The target is a DUF6664 domain-containing protein from Bacillota, possibly a single domain of it: MRIDDIDIYKLPRWMEGIFEEVEQICYETLEEESEFYKGVLEETHELLDKYDFLSTIADHDEIREPMNLSISEVQALSRFWVLETDRMSMEMVQMYLLGCRHMWELMELLGIKIN

The starting antibody Fv, numbered sequentially along each chain (H: marks heavy, L: marks light, and unprefixed residues are the target's): VH: EVQLVESGGGLVQPGGSLRLSCAASGFKIKNYPMHWVRKAPGKGLEWVARIEAYYNRIRYADSVKGRFTISADTSKNTAYLQMNSLRAEDTAVYYCSRSKSVTDYSFAYWGQGTLVTVSS VL: DIQMTQSPSSLSASVGDRVTITCRASQDINNKLAWYQEKPGKAPKLLIYSATTLQSGVPSRFSGSRSGTDFTLTISSLQPEDFATYYCQQSRFFPLTFGQGTKVEIK

This is the structural model for those sequences.
């Protein structure tokens, strides 16, 4: 199965509920185990609280007028992008690890042992 | 100043529906976990649901899963609890609350509560 | 689900007394425990978060402590405004859960 065989905007029925559960486990595991991940979330939301223009960009709201950003605002945008990239990267790695764990658990349930 | 104002409570028959609203001011609800917590007569506090609108993450207590829907309208800075298939045990004062932070789910701010009574 | 066992369920005390309320978590919750005060007709008020940190605006006579999965709220010298119901709440795992409450009454 290739990624383009899956409609990411309308997941297959067999995946719909399971993907939500897996995502929740992913987030909870990262929050429990990674002080770095929590720091990324906290700094992201500090920036969102401080800079209204970041919320507009993050929401993909329609921008109807030009924006003039100070150098500090541009630096905040750059930092925000790094934080969001870091969060998504850690979540992707954790999802991979969770997939490996579920495959191992399935093998155990089926009585398959690797010697 | 952070303020939360609940509305939409009332008397409803079993099997009926109500929609609760939580109008927020002093912060953007998109940036904080928002919760509904209830207190039934003669009972303690029970967490009902959470929404993190920024990440579109939602959780429900098992007692309401499939019957209640939490949502947020960030343009109105308002959270909602749609309550369907109401039962007598859903009778309670419903509070809207905001978490301390995106990573600390202590209930730092509370509204005044709105009473929901489910009775024939 | 994490069960929070709170004791006592009620107590009677006089102004000036030292009051201790305990809460035990059924699993390790680290320091992710909060204490609330609830008075009749009013919303709960956060007193302590992260087990030991006093919320802004809360009098210093309130304190929290932790020993493993056992948590304690202490009121060092009870005041007339402290007669209320107190709840603990764990904030580490969903579903978020409360203790059953402790009612502090005038003796």
């Amino acid at each position: 199965m290739r990624i383009d065989d899956i409609d990411i905007y309308k997941l297959p029925r067999w995946m719909e509920g399971i993907f939500e559960e897996v995502e929740q486990i992913c987030y909870e595991t990262l929050e429990e185990e990674s002080e770095f991940y929590k720091g990324v979330l906290e700094e992201t939301h500090e920036l969102l609280d401080k800079y209204d223009f970041l919320s507009t960009i993050a929401d993909h709201d329609e921008i109807r007028e030009p924006m003039n950003l100070s150098i500090s605002e541009v630096q905040a945008l750059s930092r925000f992008w790094v934080l969001e990239t870091d969060r998504m990267s850690m979540e992707m790695v954790q999802m991979y690890l969770l997939g490996c764990r579920h495959m191992w658990e399935l093998m155990e349930l089926l009585g398959i042992k690797i010697n | 100043e952070v303020q939360l104002v609940e509305s939409g409570g009332g008397l409803v028959q079993p099997g009926g529906s109500l929609r609760l609203s939580c109008a927020a001011s002093g912060f953007k609800i998109k940036n904080y976990p928002m919760h509904w917590v209830r207190k039934a007569p003669g009972k303690g506090l029970e967490w009902v649901a959470r929404i993190e609108a920024y990440y579109n993450r939602i959780r429900y207590a098992d007692s309401v899963k499939g019957r209640f829907t939490i949502s947020a309208d960030t343009s109105k800075n308002t959270a909602y609890l749609q309550m369907n298939s109401l039962r007598a045990e859903d009778t309670a004062v419903y509070y809207c609350s905001r978490s301390k932070s995106v990573t600390d789910y202590s209930f730092a701010y509370w509204g005044q509560g709105t009473l929901v009574t489910v009775s024939s | 689900d994490i069960q929070m066992t709170q004791s006592p369920s009620s107590l009677s005390a006089s102004v000036g007394d030292r009051v201790t309320i305990t809460c035990r978590a059924s699993q390790d919750i680290n320091n992710k425990l909060a204490w609330y005060q609830e008075k009749p007709g009013k919303a709960p008020k956060l007193l302590i978060y992260s087990a030991t940190t006093l919320q802004s605006g809360v009098p210093s006579r309130f304190s929290g402590s932790r020993s493993g999965t056992d948590f304690t709220l202490t009121i060092s010298s009870l005041q007339p405004e402290d007669f209320a119901t107190y709840y603990c709440q764990q904030s580490r795992f969903f579903p978020l859960t409360f203790g059953q409450g402790t009612k502090v009454e005038i003796k």

All structures and binding effects are computed predictions, not experimental measurements.

The first variant combines H:Tyr32Asn, H:Tyr54Asp and L:Phe93Trp. H:Tyr32 hydrogen-bonds to Asp49, H:Tyr54 lies against His45 and Leu48 and bonds to Glu84, and L:Phe93 rests on Glu32. The variant ranks worse than the start and cannot be placed reliably on the target. An aspartate near Glu84 could be repelled, although the three effects cannot be separated.

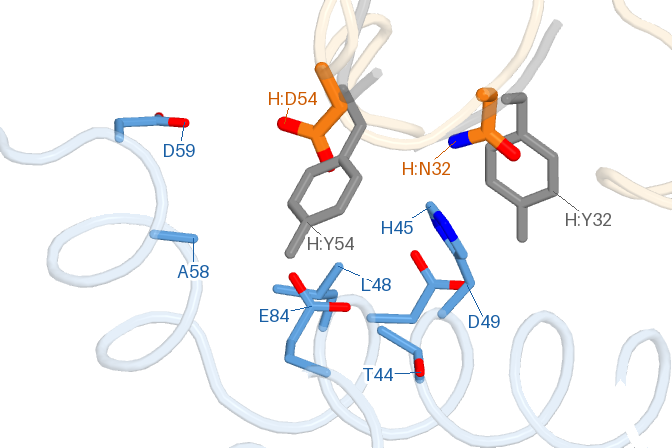
H:Tyr54Asp and H:Tyr32Asn are overlaid on the earlier pose near His45, Leu48, Asp49 and Glu84, with old side chains gray, new ones orange and target residues blue. The close-ups each come from a single predicted structure, whose polar contacts are dashed; the text goes by what most predictions agree on, which may be fewer bonds.

H:Tyr105Arg changes a CDR-H3 residue that only grazes Glu31. Predicted binding is weaker, and the binding geometry becomes uncertain. So marginal a contact does not explain the loss; the ring may help shape the loop.

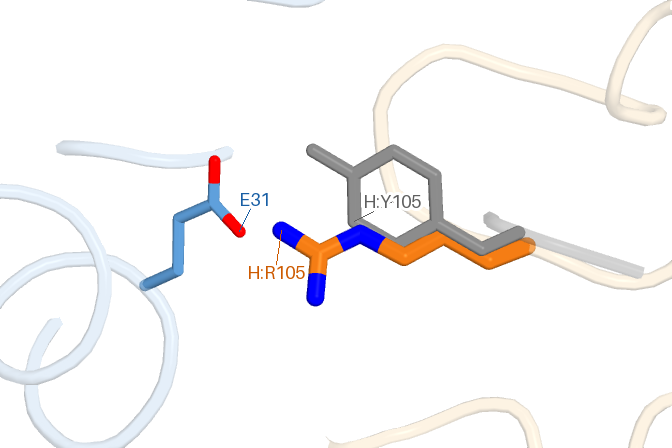
H:Tyr105Arg is overlaid on the earlier pose beside Glu31.

L:Phe93Arg replaces the CDR-L3 ring that rests on Glu32. This variant ranks better and becomes the working design. The arginine forms a salt bridge with Glu32, which probably suits the exposed carboxylate better than a nonpolar ring does.

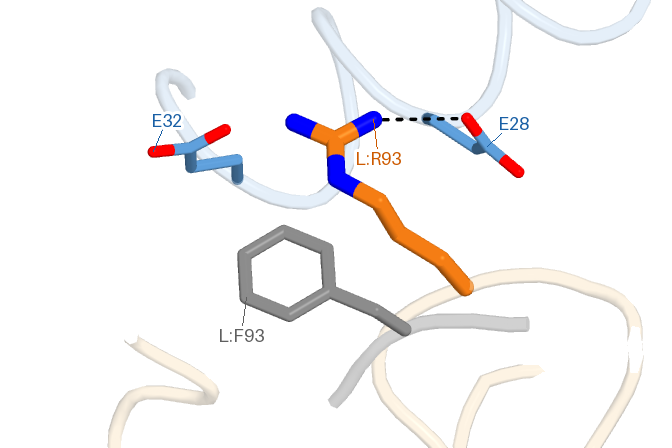
L:Phe93Arg is shown with Glu28 and Glu32.

The next variant introduces H:Asn31Gln, H:Glu52Phe and H:Ser99Gly. H:Asn31 bonds to Asp49 and, through its backbone, to His45, while the other two make no persistent target contact. The combination is superior by the score, and all three replacements are carried forward.

H:Gln31 bonds to His45 and lies against Leu48 and Asp49, H:Phe52 reaches His45, and H:Gly99 remains out of contact. H:Lys28 gains hydrogen bonds to Leu48 and Asp49, although H:Tyr32 loses its bond to Asp49. Fuller packing around His45 and removal of a negative charge near an acidic target may both help, but neither is tested alone.

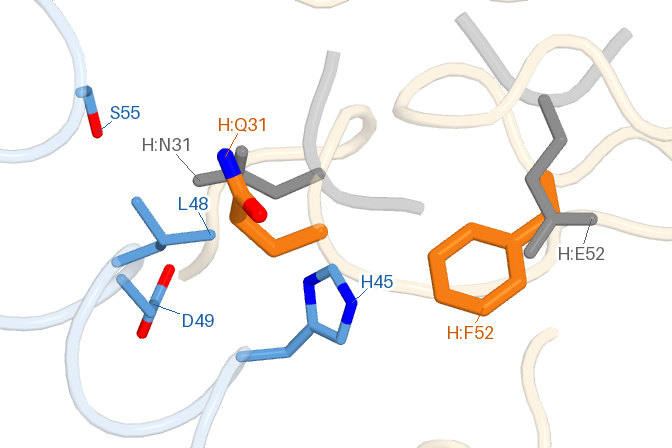
H:Asn31Gln and H:Glu52Phe are shown with His45, Leu48, Asp49 and Ser55.

H:Lys28Asn, H:Phe52Lys and H:Arg59Lys are then applied together. H:Lys28 pairs with Asp52 and bonds to Leu48, Asp49 and Ser55; H:Phe52 contacts His45, and H:Arg59 pairs with Glu28. The variant ranks far worse than the working design, with no dependable model of the complex. Asparagine lacks the reach and charge of H:Lys28, which is one plausible contributor.

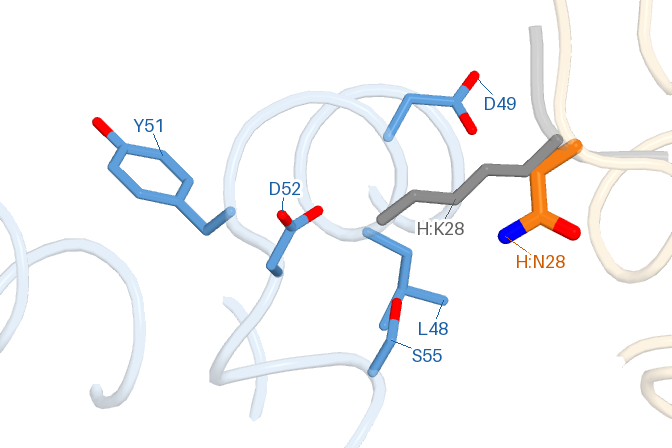
H:Lys28Asn is shown with Leu48, Asp49, Asp52 and Ser55.

Another variant carries H:Phe52Ile, H:Tyr55Arg and H:Asp104Glu. H:Phe52 touches His45, H:Tyr55 sits against Leu41 and bonds to His45 and Arg87, and H:Asp104 lies at the edge of Glu42. Predicted binding is much weaker, and no clear placement emerges. The set removes two rings from around His45 and could bring a positive charge close to Arg87; either might be costly.

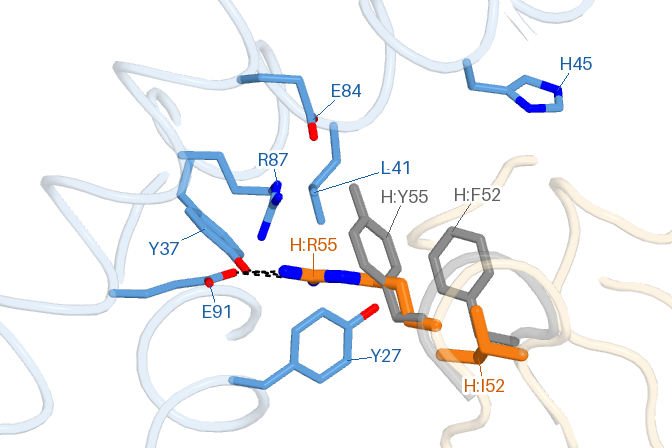
H:Tyr55Arg and H:Phe52Ile are shown with Leu41, His45 and Arg87.

H:Gln31Asn, H:Tyr55Leu and H:Thr103Ile alter all three heavy-chain loops. H:Gln31 and H:Tyr55 both bond to His45, while H:Thr103 nestles against Lys38 and Leu41 and bonds to Glu42. The result is far inferior by the score, and its orientation on the target is unresolved. Leucine and isoleucine cannot supply the hydroxyl bonds they displace, though the individual costs are unknown.

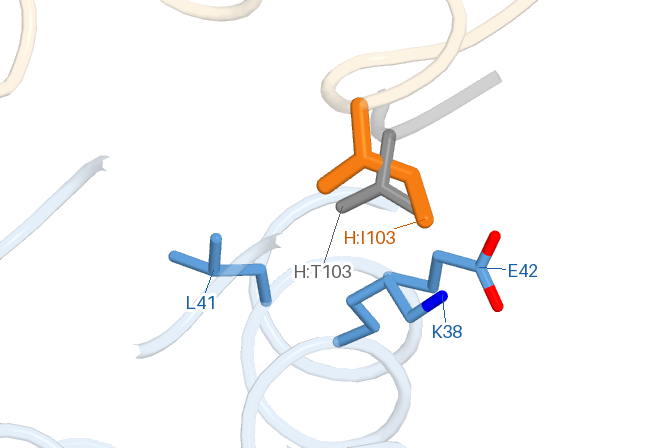
H:Thr103Ile is shown with Lys38, Leu41 and Glu42.

H:Val102Ile adds one carbon to a CDR-H3 residue that fits against Leu41, Glu42 and His45 and bonds to Glu42 through its backbone. It ranks far worse. The isoleucine still touches Glu42 and His45 but loses Leu41 and the backbone bond, and H:Lys28 and H:Gln31 no longer lie against Asp49. The site appears too tight for a larger side chain, so that even this conservative replacement shifts the binder.

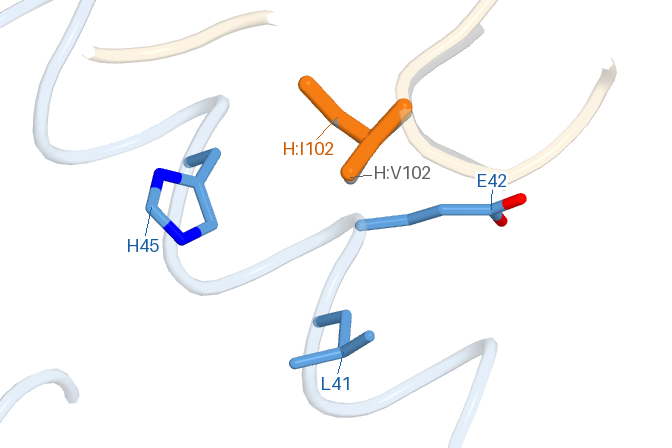
H:Val102Ile is shown with Leu41, Glu42 and His45.

The following set is H:Lys28Arg, H:Tyr54Lys and H:Thr103Val. It affects the lysine paired with Asp52, the tyrosine covering His45, Leu48 and Ala58, and the threonine bonded to Glu42. Predicted binding falls sharply, and the model settles on no trustworthy arrangement. Lysine is probably a poor substitute for a ring on this partly nonpolar patch, but the other replacements may matter as much.

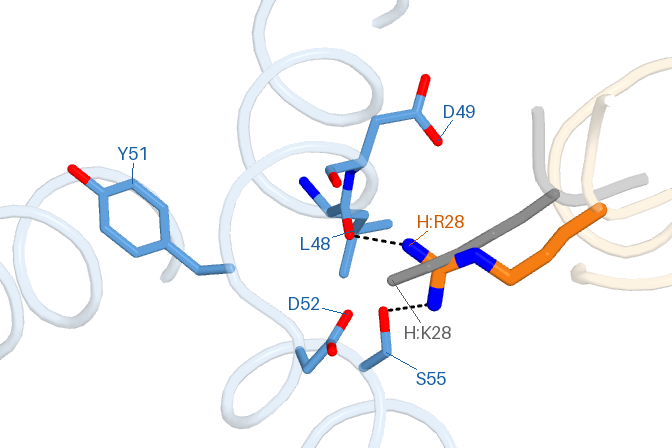
H:Lys28Arg is shown with Leu48, Asp49, Asp52 and Ser55.

H:Lys28Ile, H:Ile58Phe and H:Thr103Asp change the partners of Asp52 and Glu42, along with an isoleucine that just reaches Gln24. This variant ranks far worse and yields no reliable complex. The likely liabilities are the loss of the lysine's polar bonds and a new carboxylate beside Glu42.

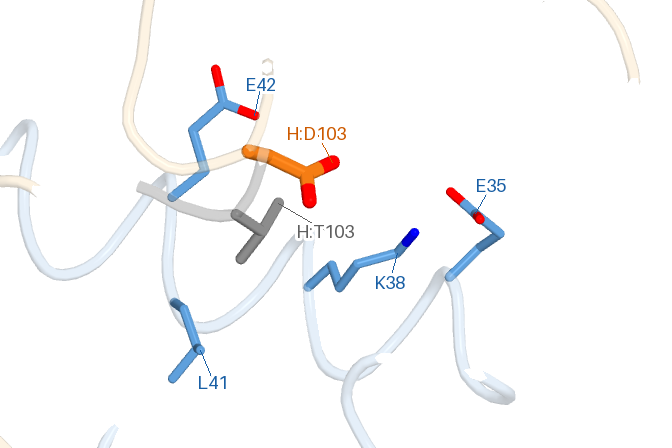
H:Thr103Asp is shown with Glu35, Lys38, Leu41 and Glu42.

H:Arg57Tyr, L:Arg93Ser and L:Phe94Val are introduced together. H:Arg57 touches Tyr27 and pairs with Glu91 but lies near the like-charged Arg87. L:Arg93 pairs with Glu32, and L:Phe94 brushes Glu28. Predicted binding is stronger, and this variant becomes the working design.

H:Tyr57 lies along Glu23, Gln24 and Tyr27. Nearby, H:Arg50 gains a salt bridge with Glu28, H:Phe52 reaches Tyr27, and the H:Ile58 backbone bonds to Gln24. L:Ser93 still touches Glu32, whereas L:Val94 has no lasting contact. Closer seating of CDR-H2 and relief of the repulsion from Arg87 may outweigh the lost salt bridges, although the gain belongs to the set as a whole.

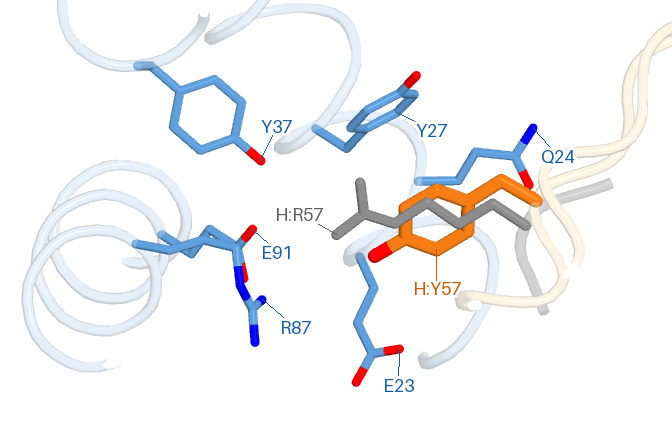
H:Arg57Tyr is shown with Glu23, Gln24, Tyr27, Arg87 and Glu91.

The next combination is H:Tyr32Trp, H:Pro33Ala and H:Ile58Phe. H:Tyr32 rests on Asp49, H:Pro33 skims Tyr27, and H:Ile58 bonds to Gln24 through its backbone. By the score, it is far inferior to the working design. H:Phe58 keeps that bond, but H:Trp32 scarcely meets Asp49 and H:Ala33 makes no regular contact. H:Val102 also loses Leu41, and both it and H:Thr103 lose their backbone bonds to Glu42, suggesting that changes in CDR-H1 may unsettle the neighboring CDR-H3.

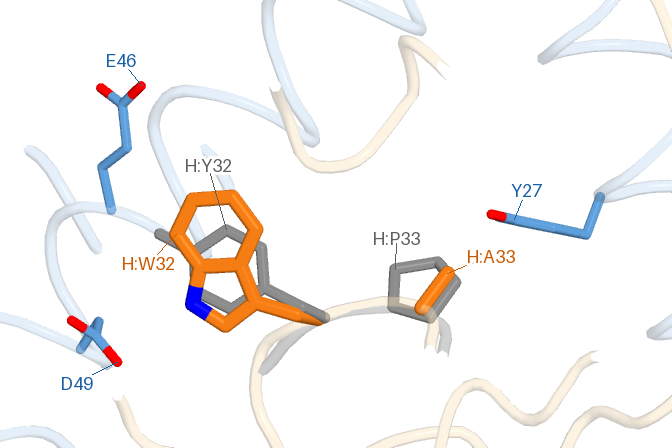
H:Tyr32Trp and H:Pro33Ala are shown with Tyr27, Glu46 and Asp49.

H:Lys28Arg and H:Val102Ile return, this time with H:Tyr57Arg. The outgoing residues contact Asp52 and its neighbors, the Leu41 to His45 patch, and the Glu23 to Tyr27 patch, respectively. The variant ranks far worse. H:Arg28 holds no stable contact despite retaining the charge, and H:Ile102 again misses Leu41. H:Arg57 regains Glu91 but also its proximity to Arg87, while the links from H:Arg50 to Glu28 and from H:Phe52 to Tyr27 disappear. Given its earlier effect, H:Val102Ile could account for much of the decline.

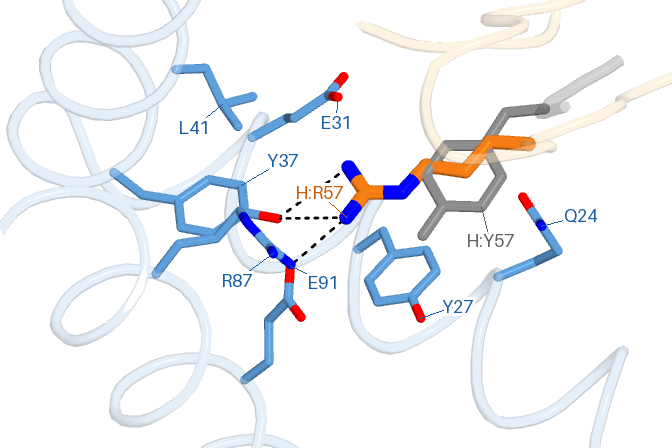
H:Tyr57Arg is shown with Gln24, Tyr27, Arg87 and Glu91.

H:Thr103Trp enlarges the residue that sits among Glu31, Lys38, Leu41 and Glu42 and hydrogen-bonds to Glu42. Predicted binding is much weaker. The tryptophan touches the same residues and bonds to the Lys38 backbone, but no longer to Glu42. H:Arg50 switches from Glu28 to Glu31, and H:Phe52 leaves Tyr27, so the bulky ring probably displaces the surrounding interface.

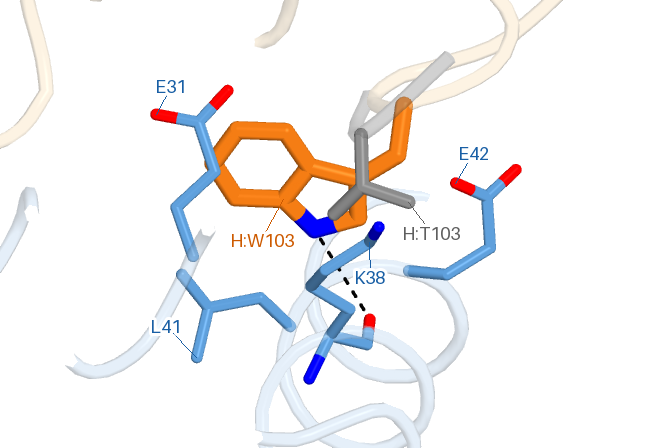
H:Thr103Trp is shown with Glu31, Lys38, Leu41 and Glu42.

H:Arg59Tyr replaces a CDR-H2 arginine that pairs with Glu21 and Glu28 and lies against Gln24. The variant ranks about the same, and the working design is retained. The tyrosine makes only glancing contact with Gln24 and Glu28, while L:Arg92 gains a salt bridge with Glu32. Either the original salt bridges contribute little or the new one compensates.

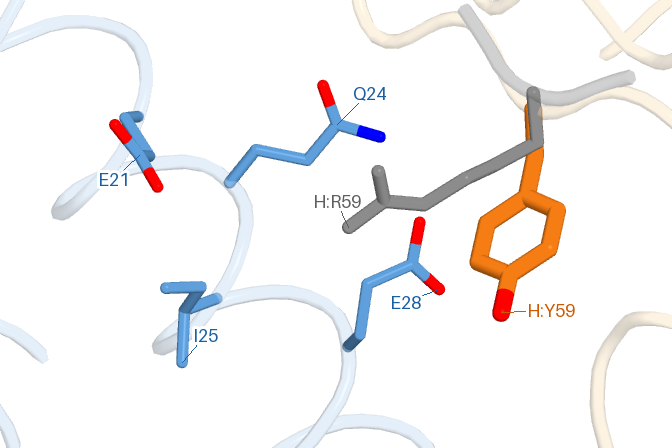
H:Arg59Tyr is shown with Glu21, Gln24, Ile25 and Glu28.

H:Tyr32Glu, H:Phe52Tyr and H:Val102His alter the residues lying against Asp49, against Tyr27 and His45, and against Leu41, Glu42 and His45, respectively. This set is far inferior by the score and has no well-defined binding mode. Glutamate could repel Asp49, and histidine probably crowds a site that already accommodates isoleucine poorly.

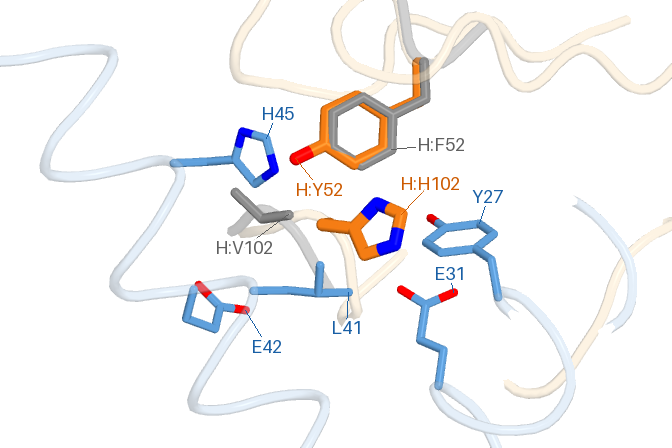
H:Val102His and H:Phe52Tyr are overlaid on the earlier pose with Tyr27, Leu41, Glu42 and His45.

H:Thr103Ser removes a methyl group from the threonine that bonds to Glu42 and contacts Glu31, Lys38 and Leu41. Predicted binding is essentially unchanged, and the replacement is not adopted. The serine bonds to Glu31 instead and gives up Leu41; H:Ser101 moves against Glu42, and H:Val102 loses its backbone bond there. A small hydroxyl-bearing residue seems sufficient, and the particular bonds to Glu42 appear replaceable.

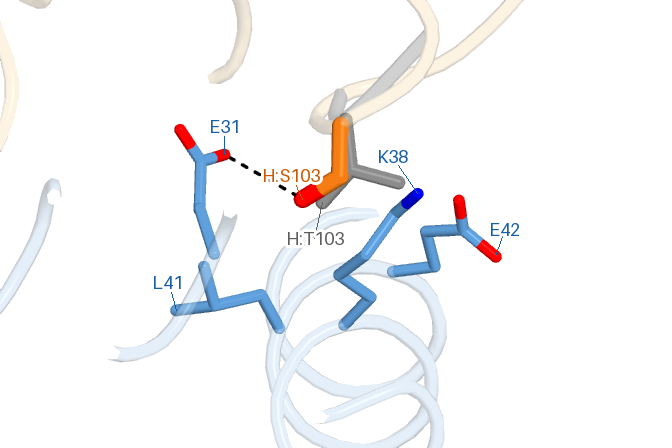
H:Thr103Ser is shown with Glu31, Lys38, Leu41 and Glu42.

The best design overall carries H:Asn31Gln, H:Glu52Phe, H:Arg57Tyr, H:Ser99Gly, L:Phe93Ser and L:Phe94Val. It ranks far better than the start, and its interface is modeled with confidence.

Its sequences are: VH: EVQLVESGGGLVQPGGSLRLSCAASGFKIKQYPMHWVRKAPGKGLEWVARIFAYYNYIRYADSVKGRFTISADTSKNTAYLQMNSLRAEDTAVYYCSRGKSVTDYSFAYWGQGTLVTVSS VL: DIQMTQSPSSLSASVGDRVTITCRASQDINNKLAWYQEKPGKAPKLLIYSATTLQSGVPSRFSGSRSGTDFTLTISSLQPEDFATYYCQQSRSVPLTFGQGTKVEIK

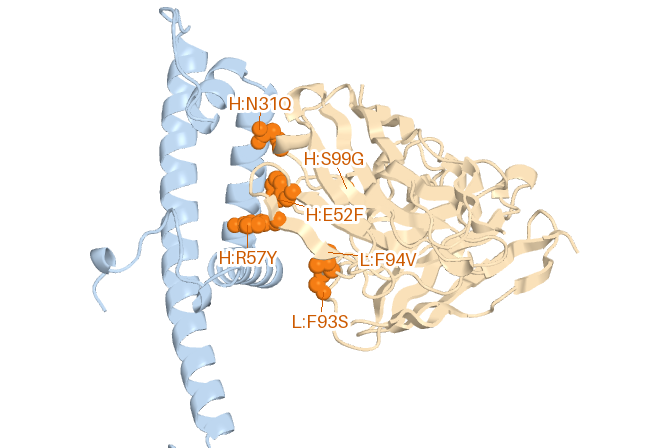
The final complex is shown with the target pale blue, the binder pale orange and the side chains that differ from the start as orange spheres.

The predictions favor a binder that covers this acidic, helical surface mainly with its heavy chain. The clearest preferences are in CDR-H3: valine at H:102 against Leu41, Glu42 and His45, threonine or serine at H:103, and tyrosine over arginine at H:105 beside Glu31. Evidence from combined replacements also favors the aromatic H:Phe52, H:Tyr54 and H:Tyr55 around His45, and H:Tyr57 along Glu23, Gln24 and Tyr27. In CDR-H1, it supports H:Lys28 reaching Asp52, H:Gln31 bonding to His45, and H:Tyr32 against Asp49.

Positive charge is useful only selectively. H:Lys30 and H:Arg50 pair with Asp59 and Glu28 but are never varied, and H:59 tolerates tyrosine in place of arginine. At L:93, arginine is favored over phenylalanine, yet the best design has serine. The predictions argue most firmly against added bulk at H:102 or H:103. More tentatively, they disfavor replacing H:Lys28 even with arginine, removing the rings around His45, placing positive charge near Arg87, and placing carboxylates beside Glu42, Asp49 or Glu84.